# Minibinder design review: a haemolysin-type calcium binding-related protein

Target sequence: MIDVFQFADGTSVTSADMAAAAKGINGTSSNDVLTGSALNDKIYGLSGNDTLTGGAGNDLLVGGVGSDLYKLGRGAGQDIIDNSTADTTPGKQDIVQYSADVASNQLWFQHVGSDLVVSIIGTTDKVNIQNWYSSTANHVQEFIAGDGKTLSDSQVDQLVNAMAGFAPPPQGQTTLPQSYQDQLAPTLAASWQ

Starting binder sequence: RKYKKKKDFLTLKEFNEYLNKAEETEFYEEGDYAILKIKVKGEWYALAIDRNSKELLFFKYER

This is the structural model for those sequences.
């Protein structure tokens, strides 16, 4: 039996979730599927081609060596991806994949310090891909939006540079203002495939 | 060991704020309790779960 314990706001955790939050969630050298709870988790894929889903909460996601998949979406909170590796194996394919309810035109790309920050427009949900601008070794190679469109890492700066010409979209708006859409449309079409 | 109950109504969001600031964490089971201890700014706190009553307690350890 799994014991479920409820916080005052009605959210639930198990004792296993508490243990994972304290110890971290560690994969193996094999291909692993790792899923966090609503607590702030630290998830380490290690070696292998891993799938990491932080869940709710503000999570740290570290794919490690290999071709790793980071699953994000609405309600994922404010996550950090550390895609660094001691082994920069050629041909790796690390991917950020968004849930079906996050279309390509609902993502906002910003250069912040050394990091790439990708936000879901109108929400506080975002991912900070650490040290993206410090080395291409820290890049994920592809973003897959919920509408099925894909973005390669080589096309990210086109979006970042175009979006830097605008004030960040306001909280609470689920779509870009029409003036933003009109001005960004060519760049969005050229970048997302 | 002396301790003071920190809060009667703890939300998960509030606990995540403590967990996010944690310098150290420990998880252990003792009797009917599962205990997640966290150290924040040099002070120890605990989220304790009583497996029998299903109650959550959050408290700060006193020195």

The target is a haemolysin-type calcium binding-related domain-containing protein from Novimethylophilus kurashikiensis, or possibly one domain of it. The site combines the nonpolar side chains of Phe5, Phe7, Met18, Ala22 and Leu39 with polar residues such as Asp3, Asp9, Ser15 and Asn40.

The 63-residue binder starts with its first helix and the preceding loop against target Phe7 to Thr11 and Ala38 to Asn40. Its strands cover target Phe5, Phe7 and the helix bearing Met18.

All structures are computed, and the effect of each mutation is inferred from those predictions rather than measured. Each step is compared with the parent sequence, the best design up to that point.

## Step 1: L36W

L36W, in binder strand 3, is predicted to diminish binding and is dropped. Leucine rests against target Met18 and Ala22, whereas the tryptophan variant cannot be placed on the target reliably. The indole may be too bulky for the space beside the target helix.

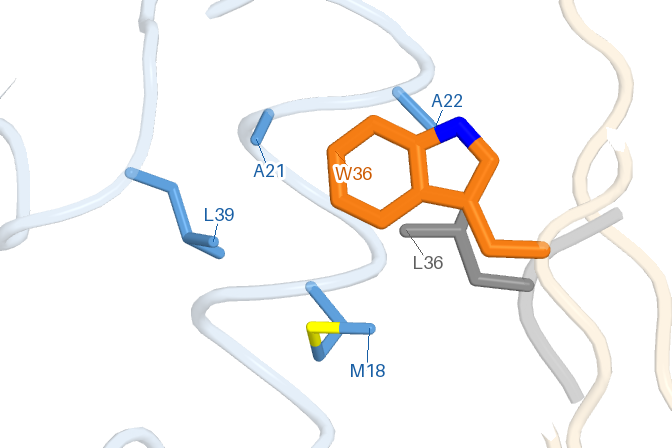
L36W beside target Met18, Ala21, Ala22 and Leu39, with the old side chain in gray, the new one in orange and target residues in blue. These views use one predicted model apiece and draw its polar contacts as dashes; the description keeps to bonds found in a majority of the models.

## Step 2: N20E

Predicted affinity is higher with N20E, in the binder's first helix, and the mutation joins the parent sequence. Asparagine only grazes target Asn40, and glutamate grazes both Asn40 and Asn58. Elsewhere, binder Phe27 gains contact with target Lys23. These small changes do not clearly explain the gain.

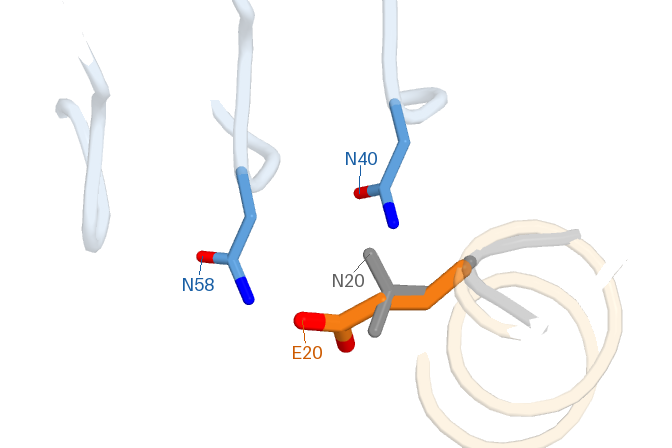
N20E with target Asn40 and Asn58.

## Step 3: L47W

L47W, in binder strand 4, lowers predicted affinity, so leucine stays. Leucine lies against target Phe7, while tryptophan merely brushes Phe5. Binder Leu10 also loses target Phe7, and binder Leu12 loses target Leu39. New contacts appear, including binder Phe15 with target Met18, but the large ring seems to unsettle the nonpolar core.

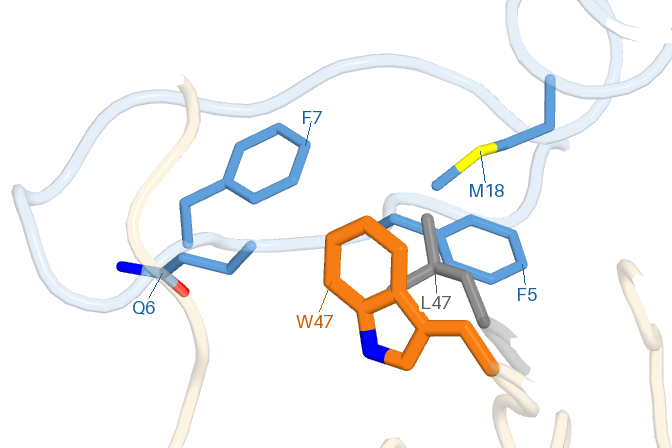
L47W with target Phe5, Gln6, Phe7 and Met18.

## Step 4: F27Y

F27Y, in binder strand 2, leaves predicted affinity about the same and is not adopted. The ring keeps target Met18, Ala19 and Lys23 but loses Ser15, as does binder Ile49. Binder Arg51 gives up its salt bridge to target Asp3 and its hydrogen bond to Ser15, which suggests that those polar links contribute little.

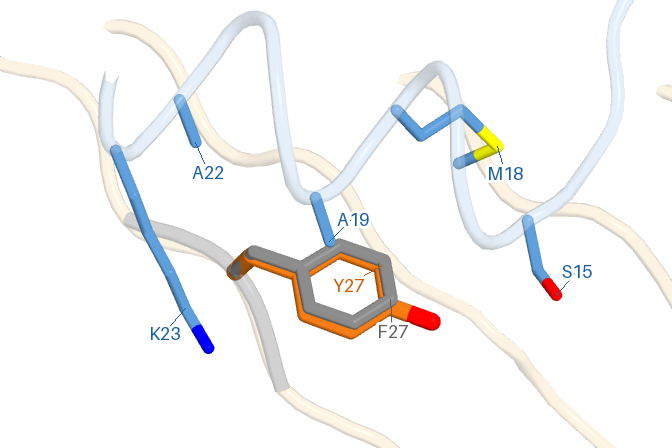
F27Y with target Ser15, Met18, Ala19 and Lys23.

## Step 5: N16L

With N16L in the binder's first helix, predicted affinity is far lower, and the parent sequence stands. Binder Asn16 hydrogen-bonds to the backbone of target Ala38 and Asn40 and to the Asn40 side chain, while lying against Leu39. The leucine variant has no dependable bound arrangement. Leucine is similar in size but lacks the amide, so lost hydrogen bonding is the likely cause.

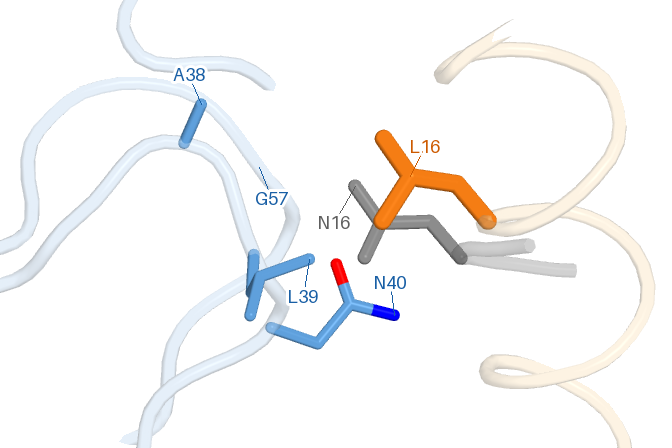
N16L with target Ala38, Leu39, Asn40 and Gly57.

## Step 6: F27W+R51K

F27W+R51K is predicted to diminish binding sharply, and neither mutation is kept. In the parent sequence, Phe27 covers the target helix around Met18 and Ala19, and loop residue Arg51 bonds to target Asp3 and Ser15. The variant's placement is uncertain. Tryptophan could crowd the helix, but its effect cannot be separated from that of lysine.

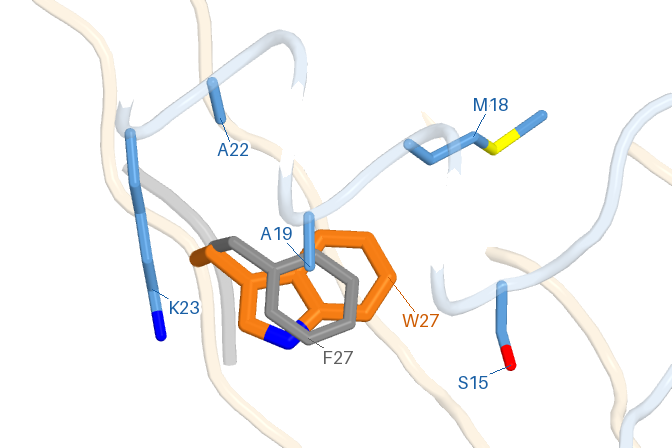
F27W with target Ser15, Met18, Ala19 and Lys23.

## Step 7: T25V+R51F

T25V+R51F is predicted to boost binding, and both mutations carry forward. In binder strand 2, valine keeps threonine's contact with target Ala22 but cannot make its hydrogen bond to the Ala22 backbone. Binder Phe51 trades arginine's bonds to target Asp3 and Ser15 for contact with Phe5. Nonpolar packing may suit these spots better, though neither mutation can be credited alone.

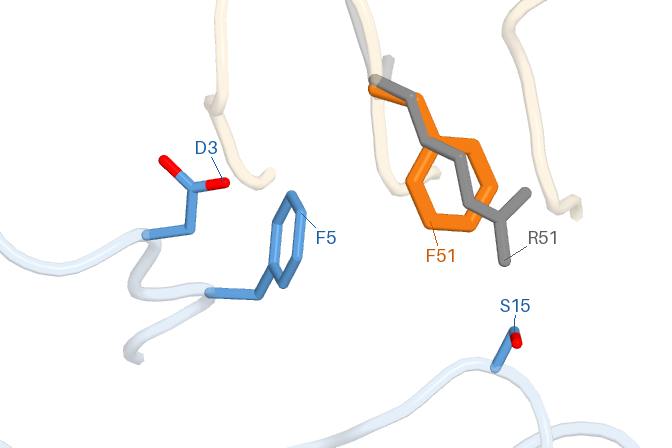
R51F with target Asp3, Phe5 and Ser15.

## Step 8: F15L

Predicted affinity falls steeply with F15L, in the binder's first helix, so phenylalanine remains. Its ring spans target Phe7 and Leu39, whereas leucine meets Met18 and Leu39. Binder Leu47 also loses target Phe7, and the binder Leu12 backbone loses its hydrogen bond to target Asp9. The aromatic ring probably helps organize the interface around target Phe7.

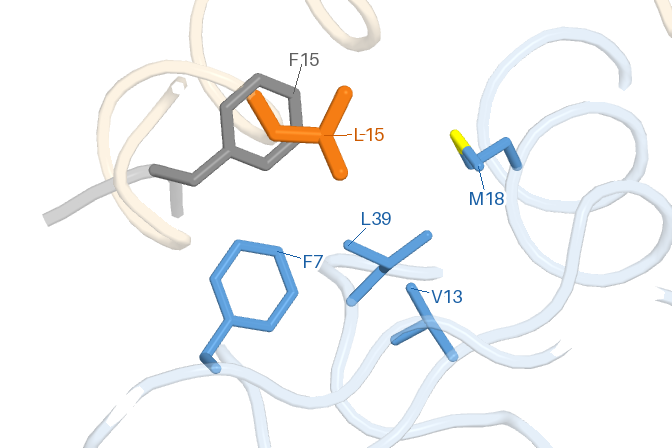
F15L with target Phe7, Val13, Met18 and Leu39.

## Step 9: I49V

I49V, in binder strand 4, raises predicted affinity and enters the parent sequence. Isoleucine touches target Phe5, Thr14, Ser15 and Met18, and valine keeps just the nonpolar Phe5 and Met18. Binder Phe51 now reaches target Ser15, and binder Leu12 meets target Leu39. Removing a methyl group may let the surrounding surfaces settle together.

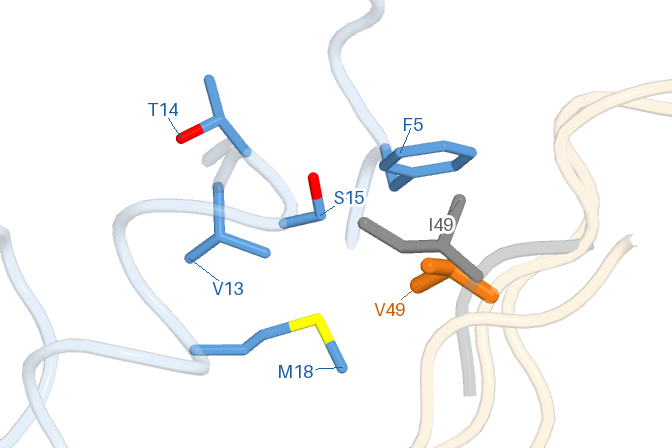
I49V with target Phe5, Thr14, Ser15 and Met18.

## Step 10: E26D+L56Y

E26D+L56Y gives a much lower predicted affinity and is discarded. Either acid at binder position 26 only skims target Ala22. In strand 5, binder Leu56 contacts target Phe5 and Phe7, but tyrosine retains only Phe5, and the salt bridge from binder Lys54 to target Asp3 disappears. The contacts cast suspicion on tyrosine, although it is not tested alone.

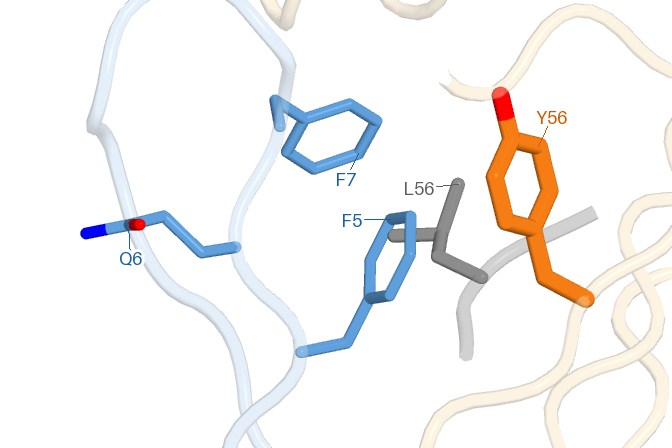
L56Y with target Phe5, Gln6 and Phe7.

## Step 11: E29L

E29L, in binder strand 2, is predicted to diminish binding and is left out. Glutamate has a marginal contact with target Ser15, and leucine makes no consistent contact with the target. The contacts offer little explanation for the decline.

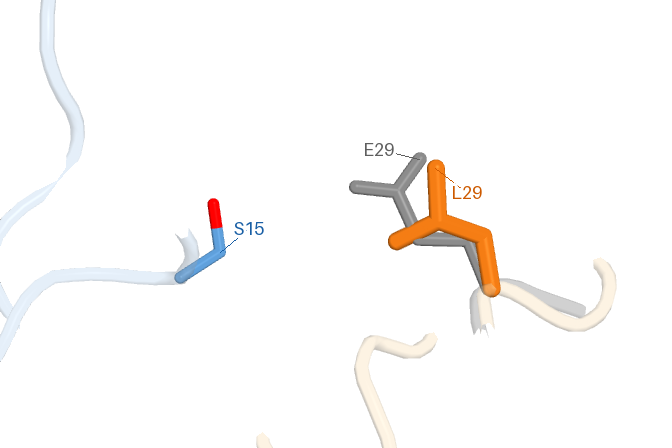
E29L with target Ser15.

## Step 12: L12F+F15M

Predicted affinity is far lower for L12F+F15M, both in the binder's first helix, and the parent sequence is retained. Binder Leu12 sits among target Phe7, Thr11, Ala38 and Leu39, sharing Phe7 and Leu39 with binder Phe15. The double mutant yields no trustworthy complex. Crowding at position 12, loss of the ring at 15, or both could be responsible.

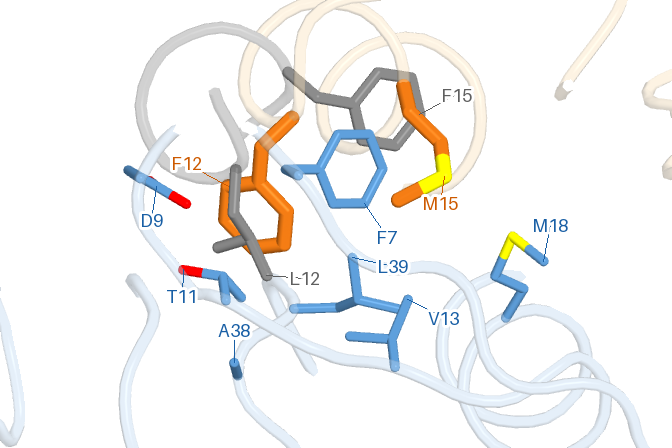
L12F+F15M with target Phe7, Asp9, Thr11, Ala38 and Leu39.

## Step 13: F27A+K54E

A large drop in predicted affinity follows F27A+K54E, so both are rejected. Binder Phe27 had covered target Ser15, Met18 and Ala19, and binder Lys54 had paired with target Asp3. The variant finds no convincing position on the target. Alanine removes most of a packing surface, and glutamate would put a negative charge near an acid, so either could contribute.

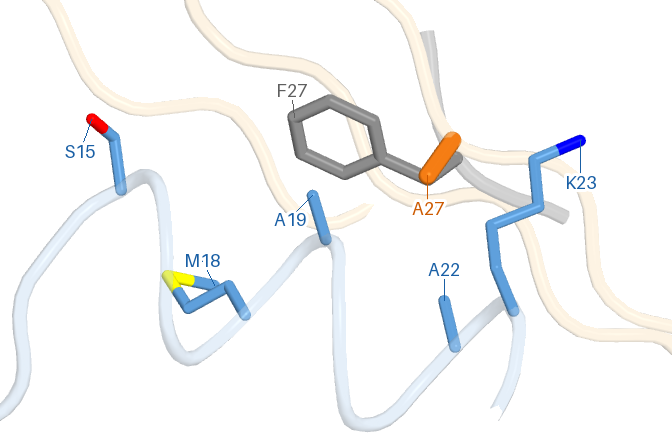
F27A with target Ser15, Met18, Ala19 and Ala22.

## Step 14: F9K+L12A

F9K+L12A is predicted to boost binding, and this variant becomes the parent sequence. Binder loop position 9 only brushes target Ala8, before and after. Binder Ala12 gives up target Ala38 and Leu39 but keeps Phe7, Thr11 and the backbone hydrogen bond to Asp9. Leucine's bulk thus appears dispensable here, but the contacts do not reveal which mutation helps, or why.

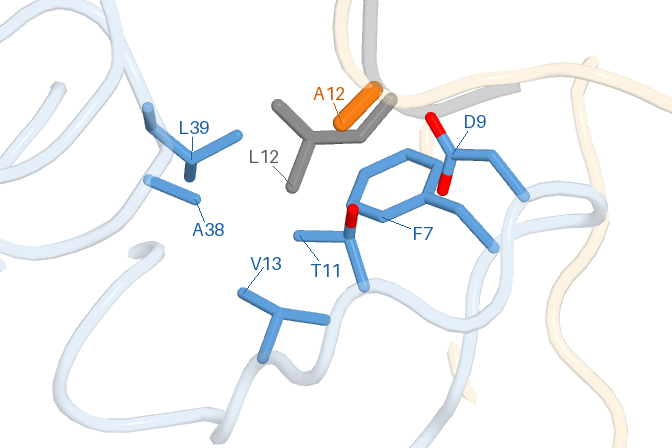
L12A with target Phe7, Asp9, Thr11, Ala38 and Leu39.

## Step 15: K13E

Predicted affinity is lower with K13E, in the binder's first helix, so lysine stays. Both side chains make only glancing contact with target Asp9, but binder Leu10 loses target Phe7 and binder Leu47 loses target Met18. Repulsion between glutamate and target Asp9 may shift the binder, since charges can act without close contact.

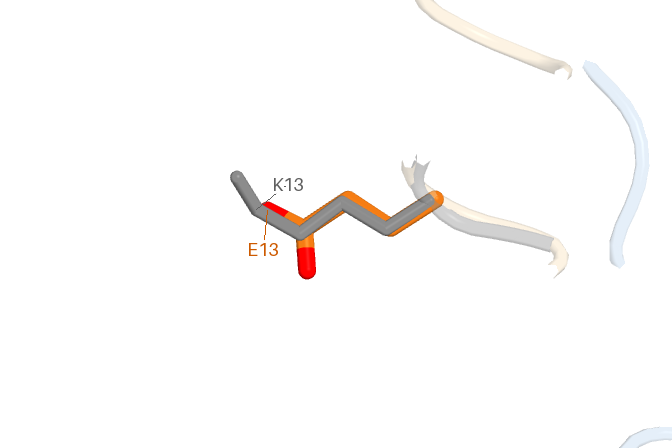
K13E, with no target residue near enough to be drawn.

## Step 16: K13R

K13R makes essentially no difference to predicted binding and is not carried forward. Like lysine, arginine sits at the fringe of target Asp9. Together with the glutamate result, this fits a preference for positive over negative charge at this binder position.

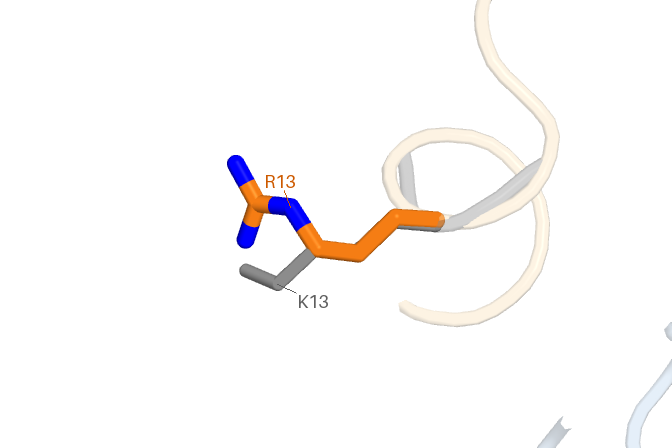
K13R, with no target residue in drawing range.

## Step 17: E29D+L36F

E29D+L36F is predicted to diminish binding greatly and is set aside. Binder Asp29 lacks glutamate's faint contact with target Ser15. Binder Phe36 keeps target Met18 and Ala22 and adds Ala21, while binder Leu10 loses target Phe7. Excess bulk at position 36 would agree with L36W, but E29L also lowers predicted affinity, so either position may matter.

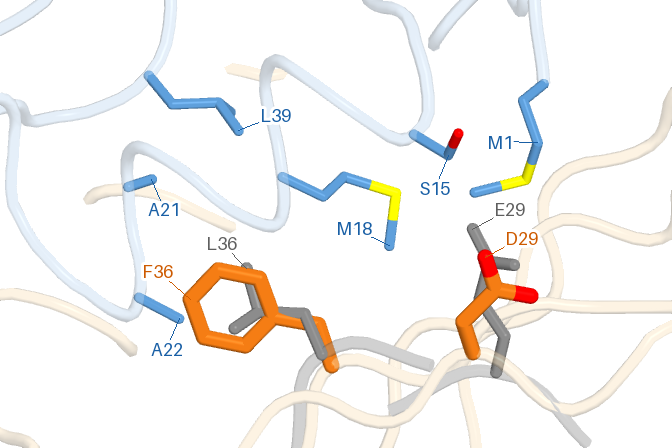
E29D+L36F with target Ser15, Met18, Ala21 and Ala22.

## Step 18: E20Q

With E20Q, predicted affinity is roughly unchanged, and binder Glu20 stays. Glutamine forms hydrogen bonds to target Asn40 and Asn58, which glutamate only grazes. These bonds may do little more than replace bonds to water.

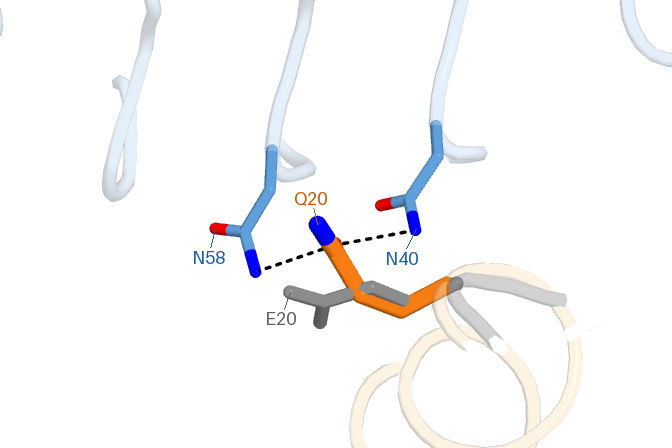
E20Q with target Asn40 and Asn58.

## The resulting design: F9K+L12A+N20E+T25V+I49V+R51F

The best design is the one from step 14. Its predicted affinity is far higher than that of the starting binder, and its interface is modelled with confidence.

Final binder sequence: RKYKKKKDKLTAKEFNEYLEKAEEVEFYEEGDYAILKIKVKGEWYALAVDFNSKELLFFKYER

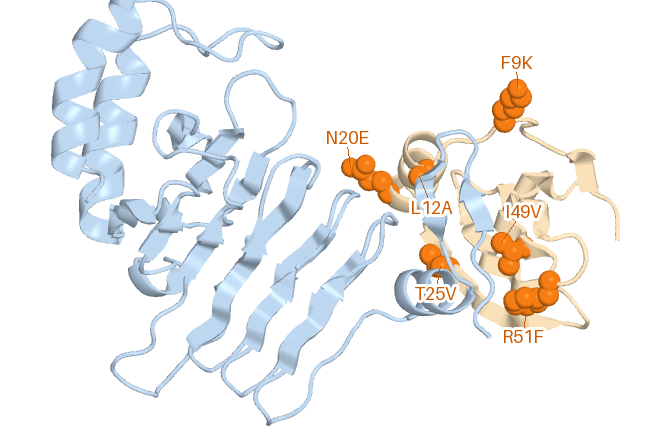
The whole final complex, with the target in pale blue, the binder in pale orange and side chains that differ from the start as orange spheres.

## What this target wants from a binder

The predictions favor a closely fitted nonpolar surface over target Phe5, Phe7 and Met18, with a polar anchor on the target's Ala38 to Asn40 loop. The clearest preferences are in the binder's first helix: an amide at Asn16 to bond to that loop, and an aromatic ring at Phe15 to span target Phe7 and Leu39. Binder Leu10 and Ala12 add backbone hydrogen bonds to target Ala8 and Asp9, and a small side chain suffices at 12.

On the binder's strands, the predictions favor modest aliphatic residues, namely Leu36, Leu47 and Val49, with phenylalanine or tyrosine at 27. Binder Val25, Phe51, Leu56 and Lys54, which pairs with target Asp3, also belong to the favored interface, though their evidence comes from paired mutations. At the binder's rim, the favored residues are lysine or arginine at 13, glutamate or glutamine at 20, and glutamate at 29.

The predictions argue against tryptophan at binder position 36 or 47, leucine at 15, 16 or 29, and an acid at 13 near target Asp9. Lost contact with target Phe7 repeatedly accompanies lower predicted affinity, while added bulk or extra hydrogen bonds at the rim do not by themselves promise a gain.